A nanobody against the S1 domain of polyribonucleotide nucleotidyltransferase

The surface this nanobody covers is a set of strands and adjoining loops on the S1 motif domain of polyribonucleotide nucleotidyltransferase from Polynucleobacter necessarius subsp. necessarius. It offers a hydrophobic patch of phenylalanine and leucines, a histidine, several arginines and a few acidic side chains. All structures and binding outcomes described here are computed, and none is measured.

Target sequence: GKIYEGPVVKLLEFGALVNILPGKDGLLHISEISNERVKEVKDYLAEGQVVRVKLLAADERGRLRLSLK

Starting nanobody: EVQLVESGGGLVQPGGSLTLSCAASGSIFDFYIMAWYRQAPGKKRELVAEIFSDGEINYMDSVKGRFTISRDNAKNSVYLQMNSLRAEDTAVYYCAALEIVDSYYKGEHWGQGTLVTVSS

Predicted structure:
Amino acid sequence: GKIYEGPVVKLLEFGALVNILPGKDGLLHISEISNERVKEVKDYLAEGQVVRVKLLAADERGRLRLSLK
Amino acid sequence: EVQLVESGGGLVQPGGSLTLSCAASGSIFDFYIMAWYRQAPGKKRELVAEIFSDGEINYMDSVKGRFTISRDNAKNSVYLQMNSLRAEDTAVYYCAALEIVDSYYKGEHWGQGTLVTVSS
Repeated sequence: GKIYEGPVVKLLEFGALVNILPGKDGLLHISEISNERVKEVKDYLAEGQVVRVKLLAADERGRLRLSLK
Repeated sequence: EVQLVESGGGLVQPGGSLTLSCAASGSIFDFYIMAWYRQAPGKKRELVAEIFSDGEINYMDSVKGRFTISRDNAKNSVYLQMNSLRAEDTAVYYCAALEIVDSYYKGEHWGQGTLVTVSS
């Protein structure tokens, strides 16, 4: 549940990749961008935008799941 | 390069069932997410179902209880079982995958699509 701050690195259909630590990007899934329904990631986020995200989980391969909620 | 190939689409009556398949040319262990999207004519493409590498599954609300996503690691494949089909499910269905290898983003991959038509 830790909070991190970092830039959006890439926009995807699945959501956005956000850099939260050196060499560590996480997925901000489209369902985690807003409590309102998000149809398109680009309507809420832009590459280079700095966001505050919560780390929800990490899998054993180091893939990070993030949330704006 | 990763290739995703969908199959199993076709014409079906309302209330019927279809199974869509998506075969991957690479190891599906490198996919953080595999998913089915659909796009009806004149509409934006929308997520139908997704499965994360850890087995977590999400569905859009209108398909919950009717559709089931699953994967078969031995066949490098993901499936969408569609039951109780309705006219509103008519669309081109796309397989998609988010490839992350050793914490590196490698790509967002898409299949060519398979048409599902639900009509009397």

Residues are numbered sequentially along each chain, not by an antibody scheme. Each mutant is made from the best design so far, the incumbent, and compared with it.

The mutant with A to R at position 96 shows far poorer predicted binding. The binder's A96, at the base of CDR3, rests against the target's F14, and with arginine there no reliable bound arrangement emerges. A long, charged side chain probably cannot fit where a methyl group meets the ring. The starting design remains the incumbent.

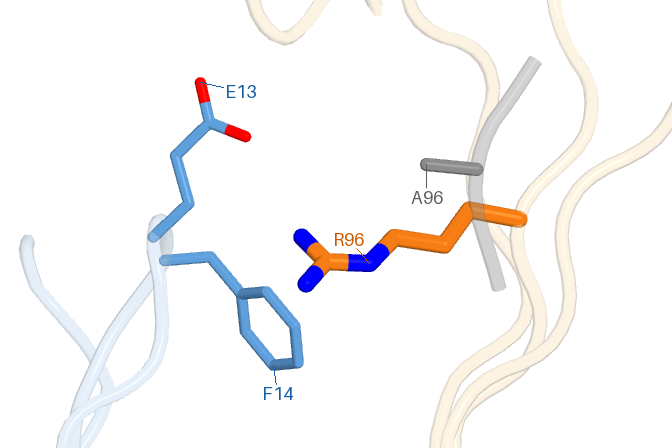
A to R at binder position 96, with the old side chain gray, the new one orange, and target residues E13 and F14 blue. Only one of the repeated predictions is pictured each time, with dashes for its possible hydrogen bonds; the discussion ignores those that don't recur across predictions.

For L to G at position 98, the predicted verdict is a large loss. In CDR3, L98 touches the target's L12, F14 and L27, whereas the glycine mutant cannot be placed on the target with confidence. Removing the side chain likely leaves a hole over the hydrophobic patch and loosens the loop. Leucine stays.

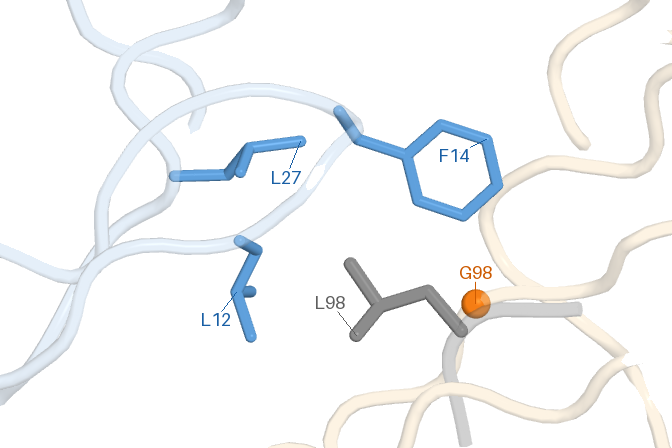
L to G at binder position 98, with target residues L12, F14 and L27.

Introducing I to F at position 100 raises the binder's predicted affinity. The isoleucine, in CDR3, lies against the target's R63 and makes a backbone hydrogen bond to it. Phenylalanine keeps only the packing, and the binder's L98 loses touch with the target's L12. A flat ring may suit the arginine well enough to outweigh those losses. This mutant becomes the incumbent.

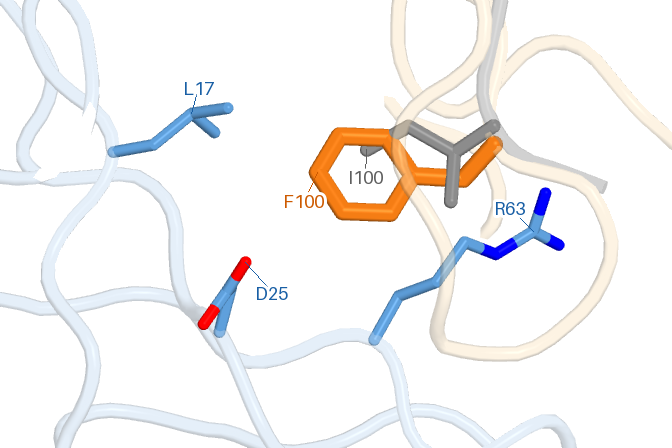
I to F at binder position 100, with target residues L17, D25 and R63.

With Y to W at position 32, the binder is expected to hold the target more tightly. Tyrosine at this CDR1 position covers the target's L27 and R63, and tryptophan extends to L64 and R65 as well. The broader ring plausibly buries more surface, although the binder's Y37 and F52 lose contact with the target's F14 and H29, respectively. The edit is carried forward.

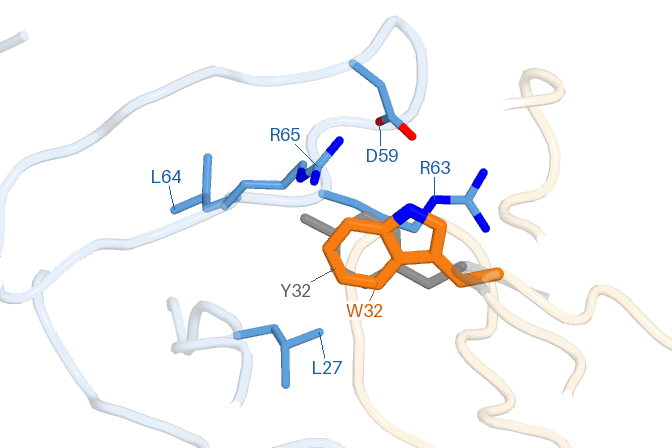
Y to W at binder position 32, with target residues L27, D59, R63, L64 and R65.

The mutant with D to N at position 102 shows essentially unchanged predicted binding. In the incumbent, D102 of CDR3 forms a salt bridge with the target's R61, while the neutral asparagine only grazes R61 and R63. The charge pair seems to add little, as is common where water competes for both partners. The incumbent stands.

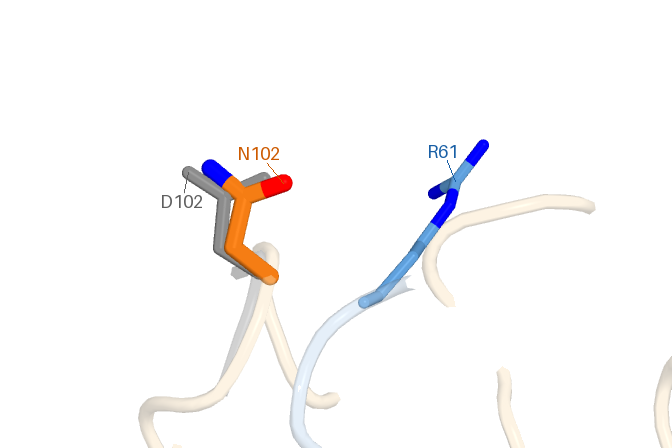
D to N at binder position 102, with target residue R61.

For Y to K at position 105, the computed verdict is neutral. Y105 in CDR3 lies across the target's K10, L12 and L17, and lysine finds no lasting partner. The binder's D102 and S103 also lose contacts, while its D30, Y37 and L98 gain packing on the target's R61, F14 and L12, respectively. These shifts may offset one another. The edit is not kept.

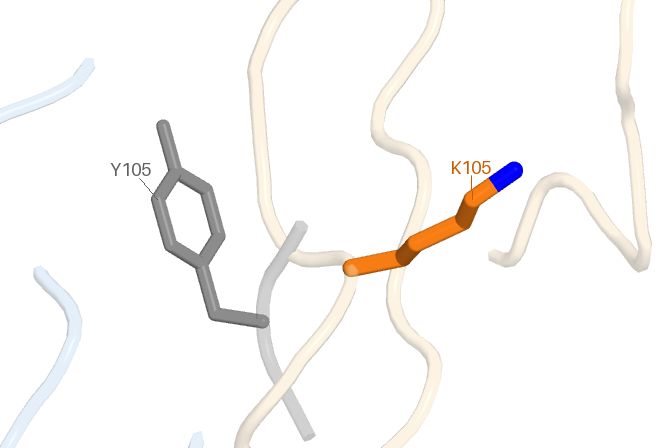
Y to K at binder position 105, with the old binder laid onto the new pose.

Introducing D to G at position 102 keeps predicted affinity about where it was. The salt bridge to the target's R61 disappears, as does the backbone hydrogen bond from the binder's S103 to that arginine, while the binder's E50 gains packing on the target's H29. Again the aspartate looks dispensable, and the incumbent is unchanged.

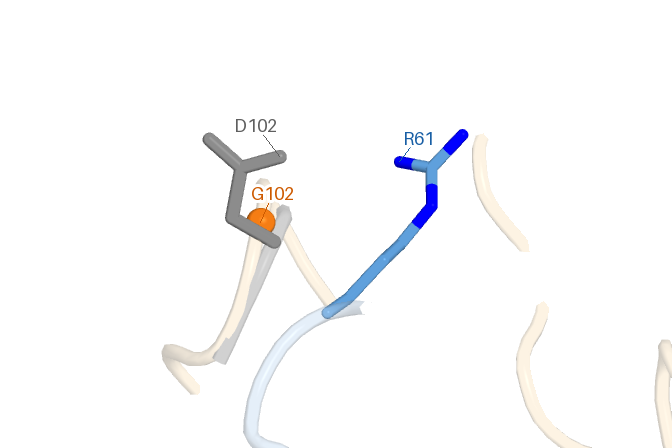
D to G at binder position 102, with target residue R61.

With A to W at position 97, the binder is expected to bind less tightly. Both side chains at this CDR3 position merely brush the target's F14, and the only new contact is between the binder's D30 and the target's R61. The contacts do not explain the loss, though the bulk may strain the base of the loop. Alanine stays.

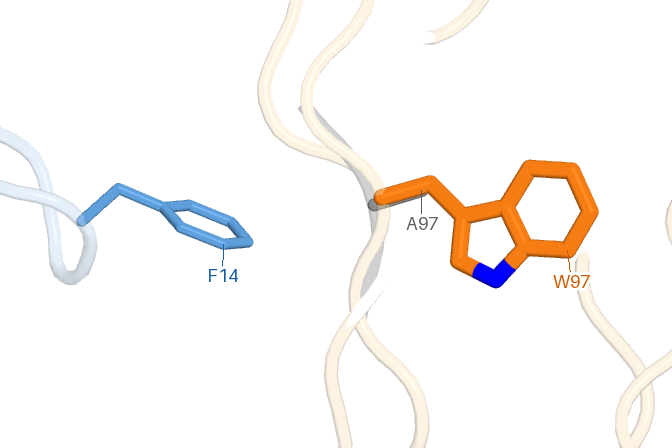
A to W at binder position 97, with target residue F14.

The mutant with E to R at position 50 shows much poorer modelled binding. E50 in CDR2 hydrogen bonds to the target's H29, and the arginine mutant yields no convincing complex. The edit replaces a hydrogen bond acceptor with a longer, positive side chain facing an arginine-rich target, so size and charge could both contribute. It is discarded.

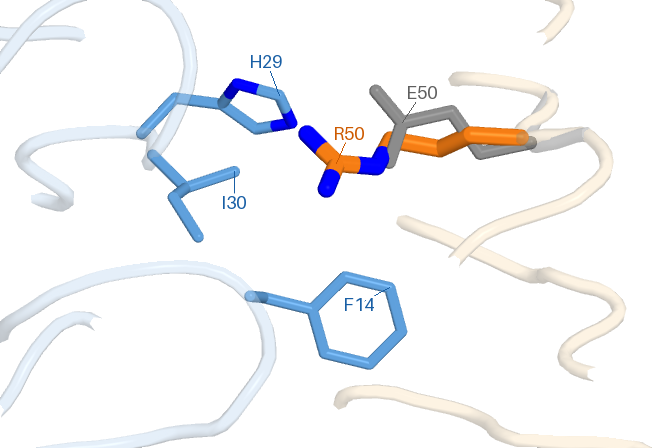
E to R at binder position 50, laid onto the earlier design's pose, with target residues F14, H29 and I30.

For D to Y at position 30, the prediction is neutral. D30 in CDR1 forms a salt bridge with the target's R61, whereas tyrosine only skims R61 and R63. Elsewhere the binder's E50 settles against the target's H29. This charge pair with R61 also appears to be worth little, and the incumbent keeps its aspartate.

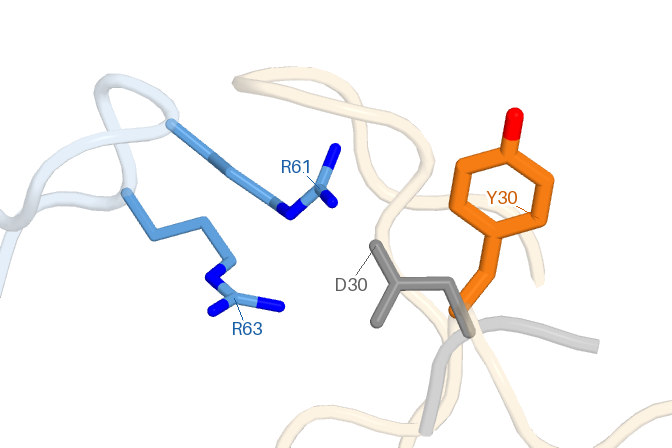
D to Y at binder position 30, with target residues R61 and R63.

Introducing Y to W at position 105 lowers predicted affinity. Tryptophan meets the same target residues as tyrosine, K10, L12 and L17. However, the binder's E108 loses its packing on the target's E13 and its hydrogen bond to the backbone of F14, and the binder's S103 leaves the target's G62. The larger ring may fit only at the expense of the rest of CDR3. Tyrosine stays.

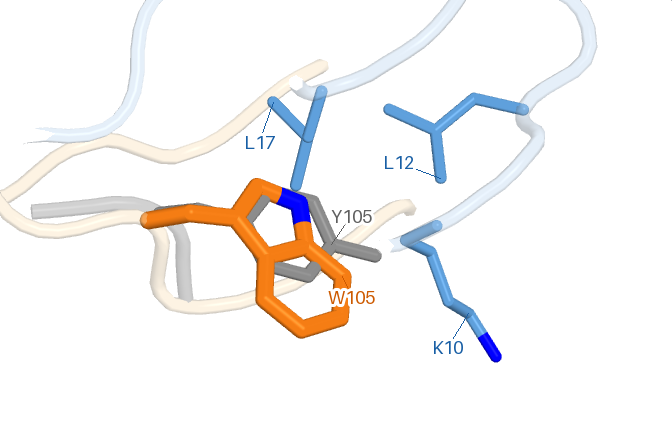
Y to W at binder position 105, with target residues K10, L12 and L17.

With F to W at position 52, the binder is predicted to bind more strongly. In the incumbent, F52 of CDR2 touches only the target's R65, while tryptophan spans both H29 and R65. That extra reach probably accounts for the gain, which comes despite the loss of the salt bridge between the binder's D102 and the target's R61. This mutant is the new incumbent.

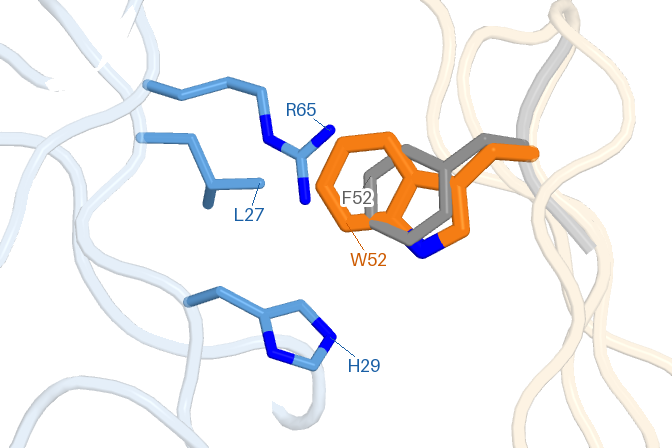
F to W at binder position 52, with target residues L27, H29 and R65.

The mutant with F to V at position 100 shows far poorer predicted binding. By now the binder's F100 rests on the target's L17 as well as R63, and valine reaches only R63. Together with the earlier comparison against isoleucine, this suggests that the site prefers a broad ring to a branched aliphatic side chain. Phenylalanine is retained.

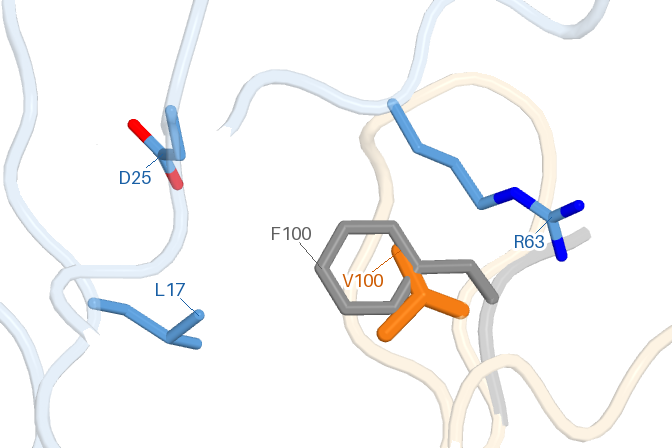
F to V at binder position 100, with target residues L17, D25 and R63.

For Y to I at position 105, the computed verdict is a loss. On the target, isoleucine keeps L17 but trades K10 and L12 for G26 and L27. The binder's F100 and S103 come away from the target's L17 and G62, and its E108 loses the hydrogen bond to the target's F14 backbone. As with tryptophan, the cost may lie in disturbing the surrounding loop. The edit is dropped.

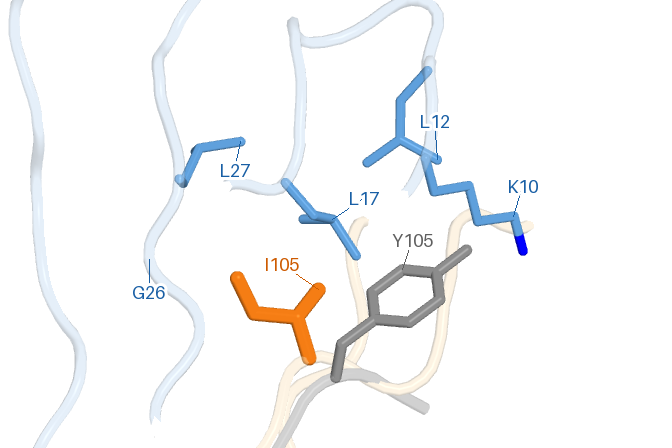
Y to I at binder position 105, with target residues K10, L12, L17, G26 and L27.

Introducing S to Q at position 103 leaves predicted affinity about the same. Either residue at this CDR3 position sits against the target's G62, and glutamine adds a hydrogen bond between its backbone and that of the target's R61. The extra bond brings no evident benefit, so serine stays.

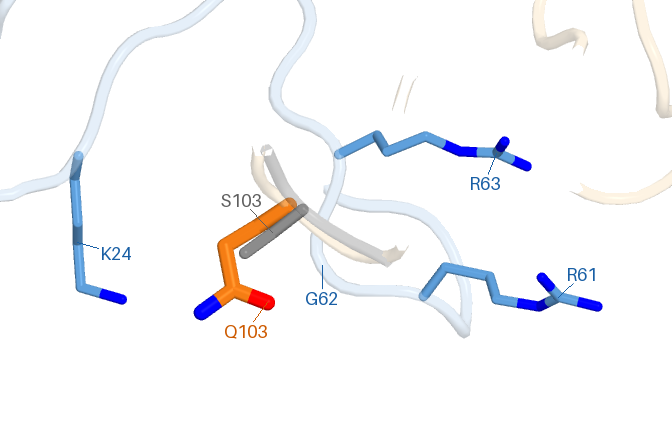
S to Q at binder position 103, with target residues K24, R61, G62 and R63.

With F to P at position 29, the binder is expected to bind much as before. F29 in CDR1 makes a backbone hydrogen bond to the target's R61 in the starting design, but has no persistent contact in the incumbent. Proline has none either, which probably explains the tolerance. The edit is not adopted.

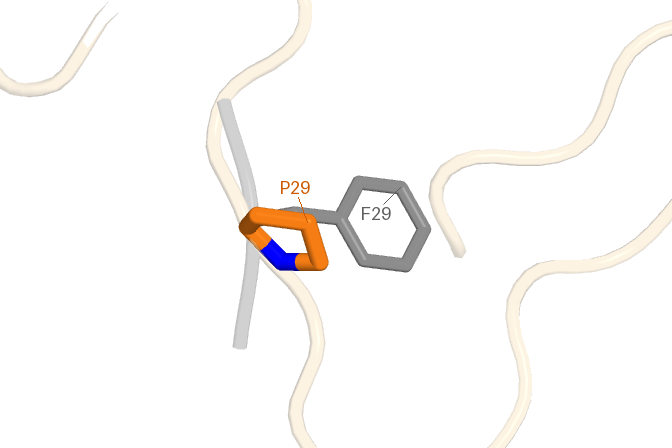
F to P at binder position 29, with no target residue close enough to draw.

The mutant with Y to A at position 105 shows poorer predicted binding. Alanine keeps the target's L17 but gives up K10 and L12. The binder's S103 also leaves the target's G62, while its F100 gains the target's D25 and G26. Lost packing cannot be the whole explanation, since lysine loses more at no apparent cost; perhaps the shifts elsewhere compensate less well here. The incumbent stands.

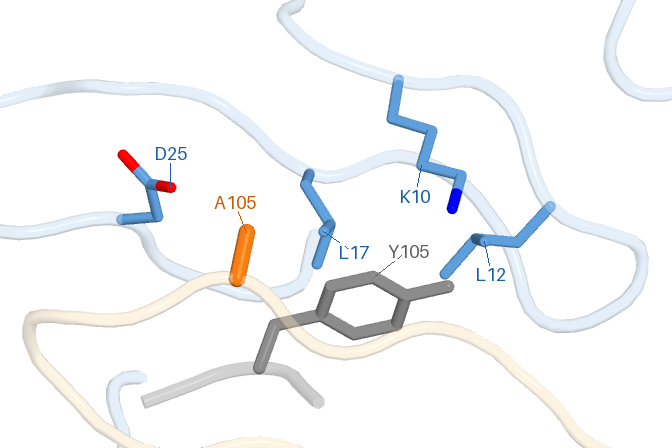
Y to A at binder position 105, with target residues K10, L12, L17 and D25.

The best design overall carries three edits: Y to W at position 32, F to W at position 52 and I to F at position 100. Its predicted binding is far better than that of the starting nanobody, and its interface is modelled with confidence.

Final nanobody: EVQLVESGGGLVQPGGSLTLSCAASGSIFDFWIMAWYRQAPGKKRELVAEIWSDGEINYMDSVKGRFTISRDNAKNSVYLQMNSLRAEDTAVYYCAALEFVDSYYKGEHWGQGTLVTVSS

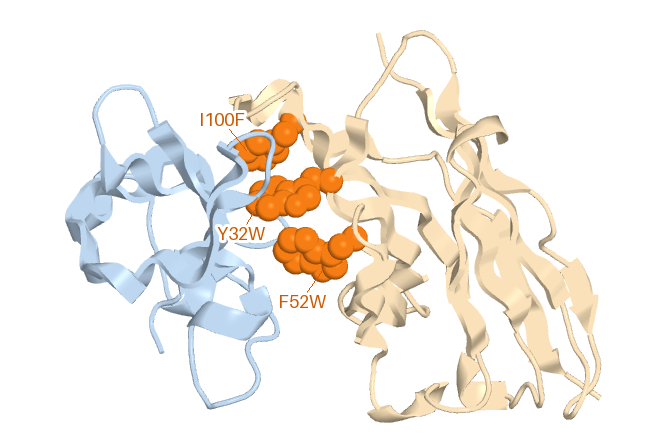
The whole final complex, with the target pale blue, the binder pale orange and the side chains that differ from the start as orange spheres.

Against this target, the predictions favor broad aromatic side chains laid over the strand arginines and their neighbors. The binder's W32 covers the target's L27 and R63 through R65, its W52 spans H29 and R65, and its F100 meets L17 and R63. Around the target's F14, they favor a small alanine at binder position 96 and a hydrophobic leucine at 98, with glutamate at 50 to bond with the target's H29. Tyrosine is a sound choice at binder position 105, matched only by lysine among the replacements tried. The binder's I33, A35, E56 and E108 also hold their contacts in the final design, but no edit tests them.

The predictions argue against arginine at binder positions 50 and 96, tryptophan at 97, glycine at 98, valine at 100, and tryptophan, isoleucine or alanine at 105. Binder positions 29, 30, 102 and 103 tolerate the edits tried, so single polar contacts with the target's loop residue R61 appear to matter much less than well-fitted packing on the strands and around F14.